The target is an ASCH domain-containing protein from candidate division MSBL1.

Target sequence: MDRLFVPLKTEPFQWFRSGKKKWELRGISSQFNRDTVVPSRSVELRKGYNGESIWGIVDCVETFGSLESVVDNLDFRAIIPPTETRGGFLSRAKELLSGYDEFIAFRVLIEDKEK

Starting nanobody, numbered sequentially like the target: QVQLQESGGGLVQAGGSLRLSCAASGSTSRFDSMGWYRQAPGKQREFVAISFEDRTLYAGSVKGRFTISRDNAKNTVYLQMNSLEPEDTAVYYCNVLLNYKIYWGQGTQVTVSA

Folding the sequences together gives this model.
């Protein structure tokens, strides 16, 4: 069994690296669902498909039937750090996750880089 | 069916050391990860340390004091806990991941007195 592969655009990758982002949010799919995203599974966060990686584990997993329920239950700044308001998060998340009606959020604990 | 047995808990004075062990039985396959969580009274269970993919990860509060290791031949994970503090008092649970399933031990009590 392999690590959970999480390709990211540059900004989300840097937010994880800096510690501002704790949660990854995805639409439920064959790659990201309750059967594949499980606590203690290793995670590779990769910048794109060919870039650098940071490693961690899945800490906890939540599923949601709407993006509104995501923001009602999780700190949206830990998902998309630049968003300042609930409405700002929802607008951006709805655009990014267009076409999904079920969502999975997982908190990633990042491998610490000692010095 | 996977079963986990923790051992090595007990009472120790602050500054002391303990070594926890967790032996897994019921599978001959190598586990995808093996780790430790803890839960203090009235608090949520929190991550302590995990071994995965020839890597290790520690909670910030234990880094430099705790060392996780594993013996794949024995399907056993260890937690060496040094420089123990009263805030480390908790029930320590091991867990293992095999084929997308997580298994938990029953826990072992660690108590650190001032």
């Amino acid at each position: 069994m392999d690590r959970l592969f999480v390709p990211l655009k540059t900004e989300p990758f840097q937010w994880f690296r800096s510690g501002k982002k704790k949660w990854e949010l995805r639409g439920i799919s064959s790659q990201f669902n309750r059967d594949t995203v499980v606590p203690s599974r290793s995670v590779e966060l990769r910048k794109g498909y060919n870039g650098e990686s940071i490693w961690g584990i899945v800490d906890c997993v939540e599923t949601f039937g709407s993006l509104e329920s995501v923001v009602d239950n999780l700190d949206f700044r830990a998902i998309i750090p630049p968003t300042e308001t609930r409405g700002g998060f929802l607008s951006r998340a709805k655009e990014l996750l267009s076409g999904y009606d079920e969502f999975i959020a997982f908190r990633v604990l990042i491998e610490d880089k000692e010095k | 069916q996977v079963q986990l047995q923790e051992s090595g808990g007990g009472l120790v004075q602050a500054g002391g050391s303990l070594r926890l062990s967790c032996a897994a039985s019921g599978s001959t396959s190598r586990f995808d990860s093996m780790g430790w969580y803890r839960q203090a009274p009235g608090k949520q269970r929190e991550f302590v340390a995990i071994s995965f993919e020839d890597r290790t990860l520690y909670a910030g509060s234990v880094k430099g004091r705790f060392t996780i290791s594993r013996d794949n031949a024995k399907n056993t994970v260890y937690l060496q806990m040094n420089s123990l503090e009263p805030e480390d008092t908790a029930v320590y649970y091991c867990n293992v991941l095999l084929n997308y399933k997580i298994y938990w031990g029953q826990g072992t009590q660690v108590t650190v007195s001032a």

All structures and binding effects described here came from computation, and none was measured.

The first mutant combined D32L, F52Y and Y100A in the nanobody, and was strongly disfavored by the calculation. In the starting design, D32 in CDR1 lay against target M1, F52 in CDR2 covered target S42, G56 and I57, and Y100 in CDR3 met target M1, T36 and R41. The mutant could not be placed reliably, so its contacts were unknown and no single substitution could be blamed.

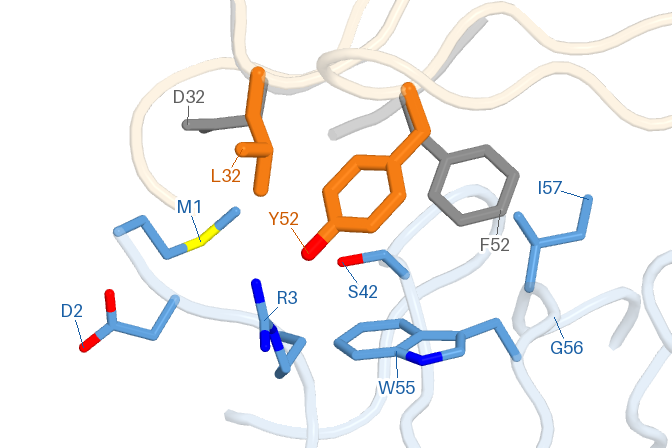
F52Y and D32L laid onto the earlier pose near target M1, S42 and I57, with old side chains gray, new ones orange and target residues blue. In every panel, a dashed line is a polar contact in that particular model; only those that persist from model to model count as bonds in the text.

D32N with R55T was predicted to impair binding severely, and gave no dependable pose. Nanobody R55, in CDR2, had rested on target W55 and formed a salt bridge with target E111. Threonine has neither the reach nor the charge for that role, a plausible cost, although D32 changed too.

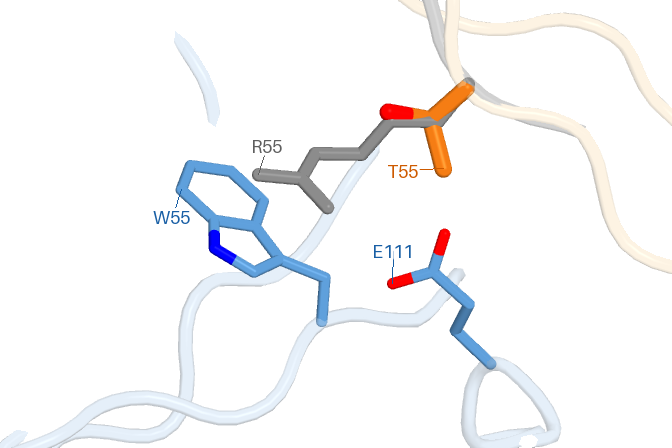
R55T laid onto the earlier pose, beside target W55 and E111.

The calculation also strongly disfavored E53N with R55S, leaving the binding mode unresolved. Nanobody E53 had only grazed target R3 and S42, so losing the arginine's salt bridge seemed the likelier cause.

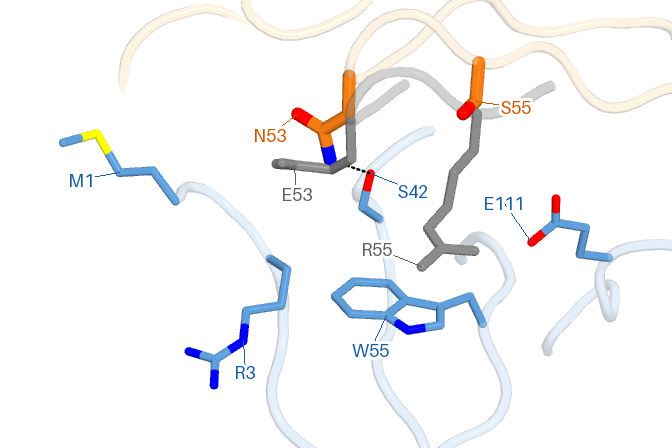
E53N and R55S with target R3, S42, W55 and E111.

T56R with L97E was predicted to be very harmful, again without a credible pose. Nanobody T56 had hardly reached target E111, whereas L97 in CDR3 had nestled against target M1, V38 and R41. A carboxylate might pair with an arginine, but it may have been a poor fit for this partly nonpolar patch.

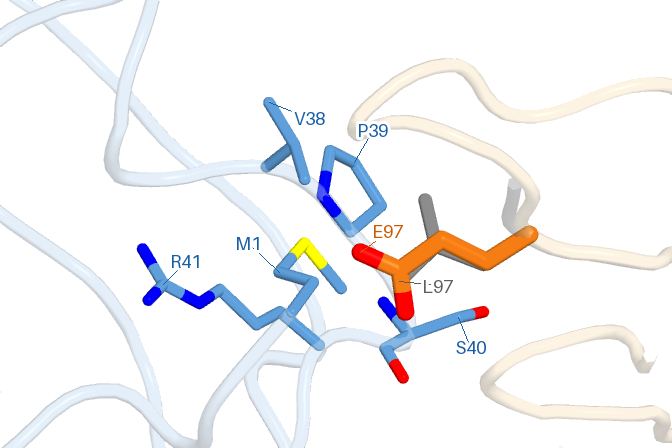
L97E laid onto the earlier pose, near target M1, V38 and R41.

Y100L alone was predicted to improve binding. The tyrosine had touched target M1, T36 and R41, while the leucine settled on V38 and R41. Nanobody framework residue Y37 gained a hydrogen bond to target S40. There were apparent costs: nanobody D32 and L97 left target M1, D32 came near the like-charged target D2, and nanobody L57 lost target I110. A compact aliphatic side chain may simply have fitted better beside valine and the hydrocarbon stem of arginine. This mutant became the best design so far.

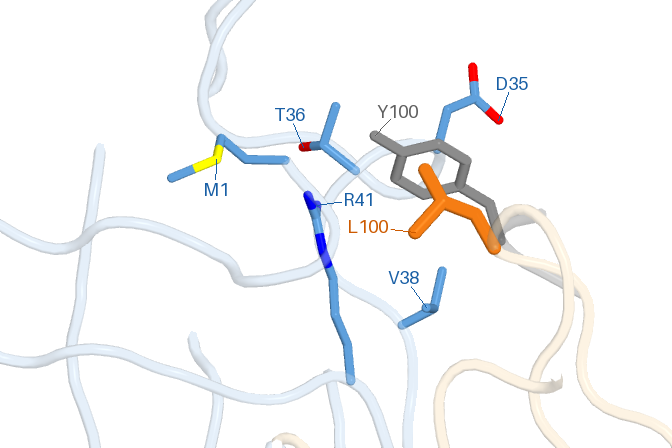
Y100L among target M1, T36, V38 and R41.

Adding R55K, T56S and L100V was heavily disfavored by the calculation, and no reliable complex emerged. Lysine kept the positive charge but lacked the flat guanidinium group that may have suited target W55 and E111. Valine also shortened the side chain that had reached target V38 and R41.

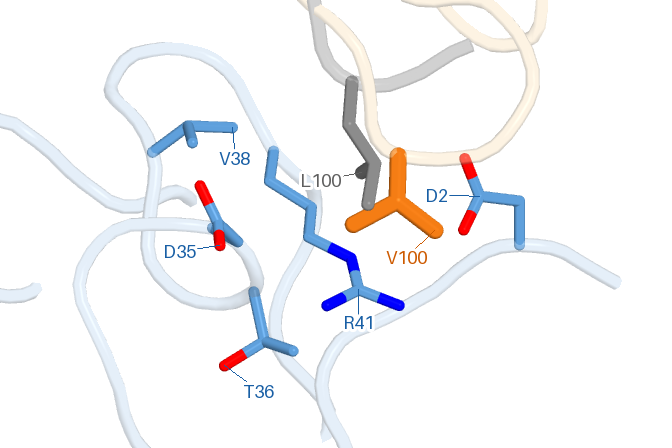
L100V near target V38 and R41.

T56L with L57Q was predicted to impair binding greatly, and its pose was uncertain. Nanobody L57, in CDR2, had lain against target I57, L109 and E111. Putting a polar amide on this largely hydrophobic strand surface was a possible cause, though T56L was not tested separately.

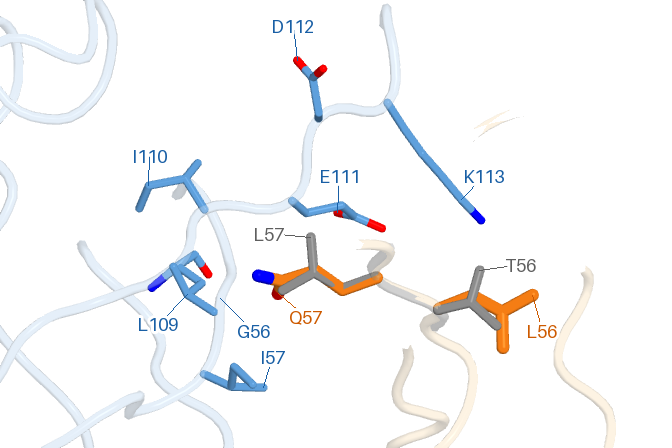
L57Q and T56L laid onto the earlier pose, near target I57, L109 and E111.

Together, S33A, F52L and L57M were favored by the calculation. Nanobody residue 33 gave up its hydrogen bond to the backbone of target S40, and L52 only brushed the surface that phenylalanine had covered. M57 kept target I57 and E111 and exchanged L109 for G56. Nanobody R55 left target W55 but gained a hydrogen bond to S42, while Y37 lost its bond to target S40. Flexible methionine may have followed the strand more closely, but the credit belonged to the set. All three were carried forward.

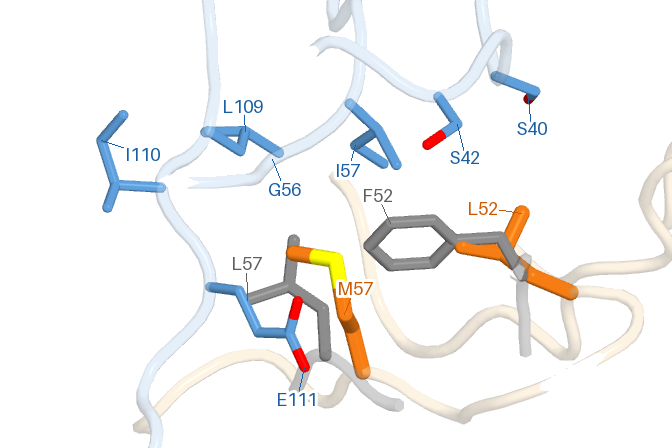
L57M and F52L with target S42, G56, I57 and E111.

The combination of L52F, L97I and I102V was predicted to be harmful. The restored phenylalanine touched target S42 and I57, but neighboring nanobody I50 lost target I57. In CDR3, residue 97 moved from target R41 to S40, and residue 102 from P39 to V38. Nanobody Y37 regained its bond to target S40, which evidently did not offset the other changes.

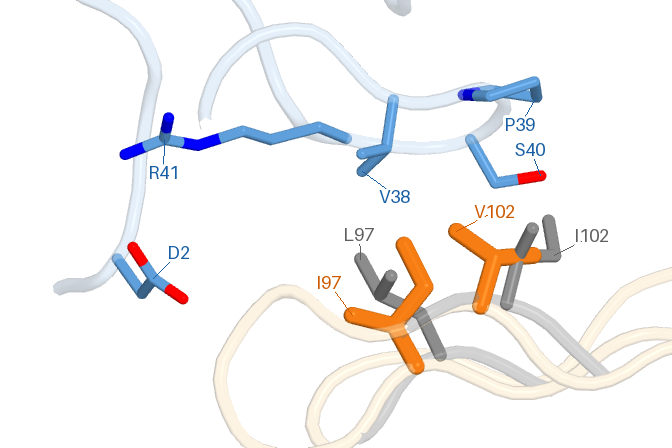
L97I and I102V beside target V38, P39, S40 and R41.

L100F with I102V was predicted to be harmless but no real gain. Nanobody L100 had by now been touching only target R41; phenylalanine added M1 and T36, and V102 spanned target V38 and P39. Nanobody D32 and L97 also returned to target M1. The broader contact brought no computed advantage, and neither substitution was kept from this mutant.

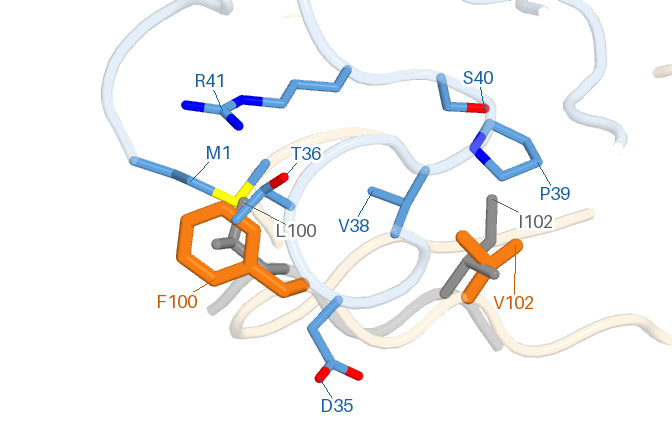
L100F and I102V with target M1, T36, V38, P39 and R41.

Pairing E53T with I102V was predicted to be helpful. Nanobody residue 53 made no lasting target contact before or after. The smaller V102 shifted from target P39 to V38, and nanobody Y37 again bonded to target S40. Valine may have let CDR3 sit more comfortably, or removing a negative charge may have helped indirectly. With both substitutions, this became the best design so far.

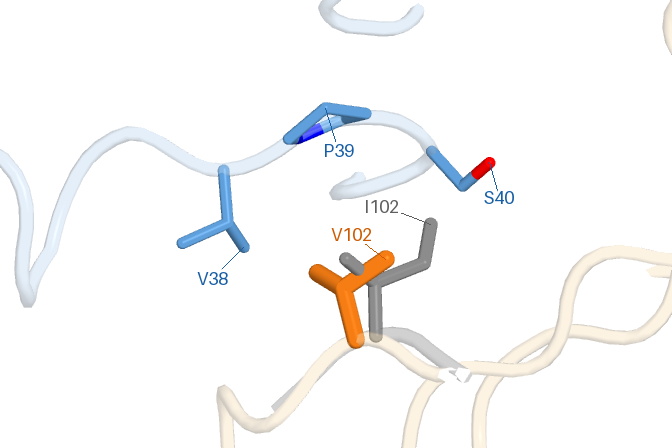
I102V beside target V38, P39 and S40.

The calculation strongly disfavored I50S, N95Y and L100M together. Nanobody I50, in CDR2, had covered target S40 and I57, whereas serine scarcely reached S40. Y95 in CDR3 preserved the asparagine's hydrogen bond to target S40, and M100 stayed on target R41. However, nanobody L97 lost target R41, and V102 slid from target V38 to P39. Lost hydrophobic cover at position 50 and crowding by the tyrosine were both plausible causes.

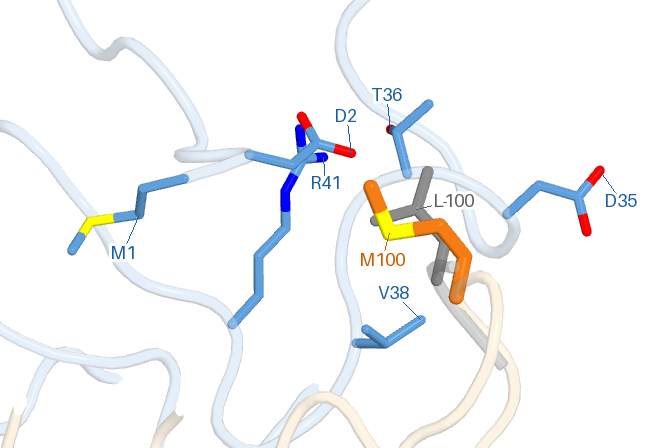
L100M near target V38 and R41.

I50G, R55K and V102I were predicted to be very harmful as a group, with no trustworthy pose. Glycine removed the side chain that had covered target S40 and I57. Lysine may have been unable to bridge target S42 and E111 as arginine had, and V102I reversed a retained substitution.

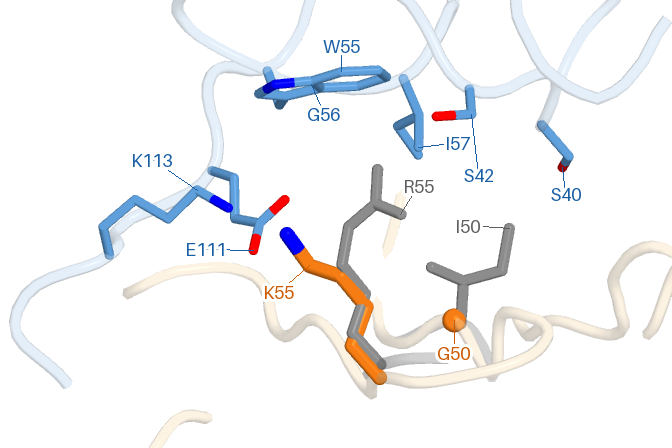
R55K and I50G laid onto the earlier pose, near target S40, S42, I57 and E111.

M57L with L100G was predicted to impair binding sharply. Nanobody L57 kept target I57 and E111 but lost G56, and G100 had no side chain to lay against target R41. Nanobody R55 also lost its hydrogen bond to target S42, and framework K63 its salt bridge with target D112, suggesting that the disturbance had spread.

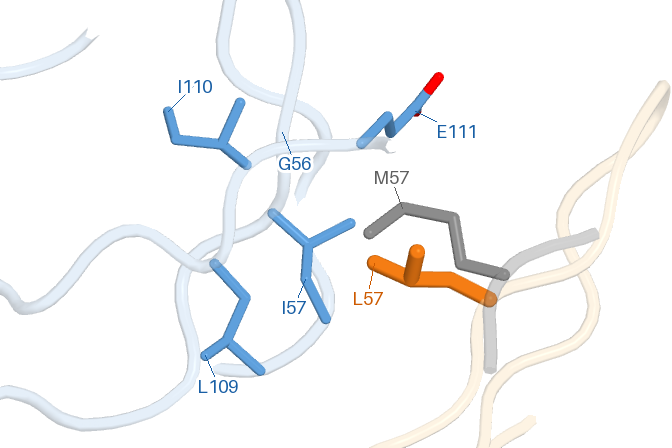
M57L beside target G56, I57 and E111.

On its own, L100F was disfavored by the calculation. The ring again added target M1 and T36 to the R41 contact, and nanobody D32 and L97 returned to target M1. These contacts did not explain the decline, but the result agreed with Y100L: single substitutions favored leucine over an aromatic ring here.

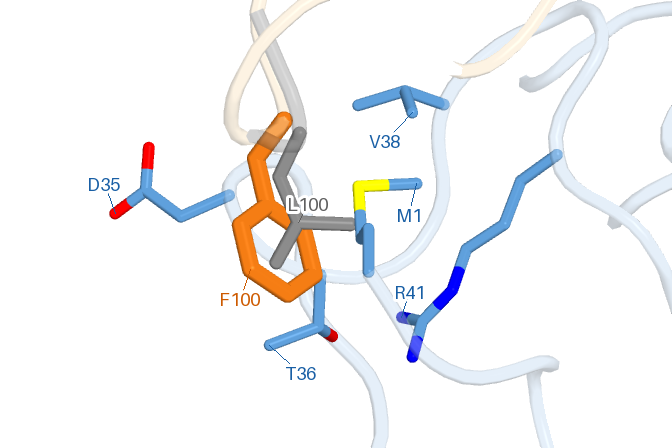
L100F with target M1, T36 and R41.

A mutant carrying I50V, N95D and L97F was predicted to impair binding severely and could not be positioned with confidence. It shortened the side chain over target I57, placed a charge at the hydrogen bond to target S40, and put a ring where leucine had met target R41. Any of these could have disrupted the fit.

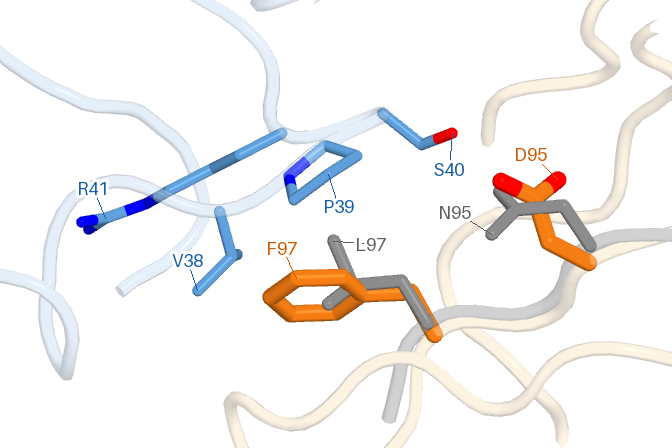
L97F and N95D laid onto the earlier pose, near target S40 and R41.

T28I, M57L and L100N were strongly disfavored by the calculation. Nanobody residue 28, in CDR1, had no stable target contact in either form, and L57 again lacked the contact with target G56. N100 stayed against target R41 and added a hydrogen bond to it, while framework F47 gained a backbone hydrogen bond to target D59. These contacts did not account for so large a loss, though burying a polar amide in place of leucine may have been costly.

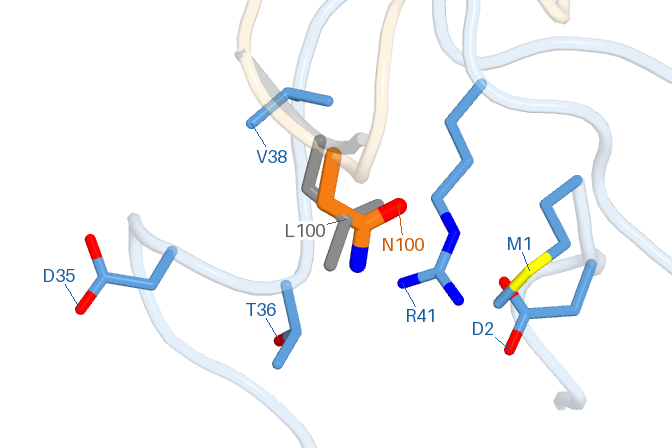
L100N near target V38 and R41.

The best design overall carried S33A, F52L, E53T, L57M, Y100L and I102V. It had a confidently modelled interface and was predicted to bind far better than the starting nanobody.

Final sequence: QVQLQESGGGLVQAGGSLRLSCAASGSTSRFDAMGWYRQAPGKQREFVAISLTDRTMYAGSVKGRFTISRDNAKNTVYLQMNSLEPEDTAVYYCNVLLNLKVYWGQGTQVTVSA

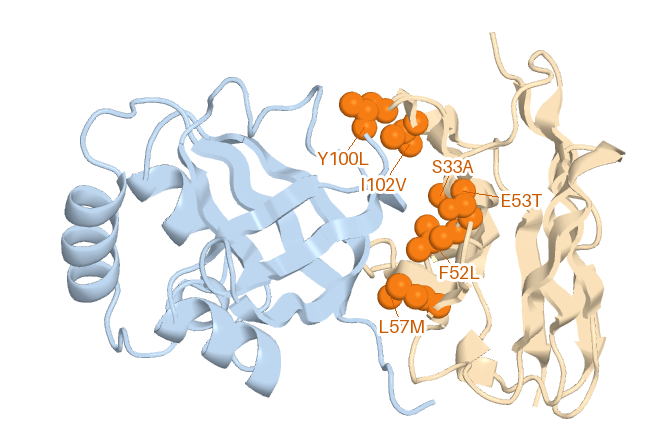
The final complex, with the target pale blue, the nanobody pale orange and the side chains that differ from the start as orange spheres.

The predictions favored a binder with nonpolar side chains on two target patches. Nanobody F47, I50 and M57 covered the strand surface around target I57, while L97 and L100 lay on target R41, V102 on V38, and framework W104 on P39. Polar anchors completed the interface: nanobody Y37 and N95 bonded to target S40, R55 to target S42 and E111, and K63 to target D112.

The clearest preference was for leucine over tyrosine or phenylalanine at nanobody position 100; extra contact with target M1 brought no predicted benefit. The other lessons came from combined substitutions and were less certain. They favored keeping arginine at 55, since even mutants with lysine fared badly, and avoiding smaller side chains at 50, polar ones at 57, 97 or 100, and bulk or charge at 95.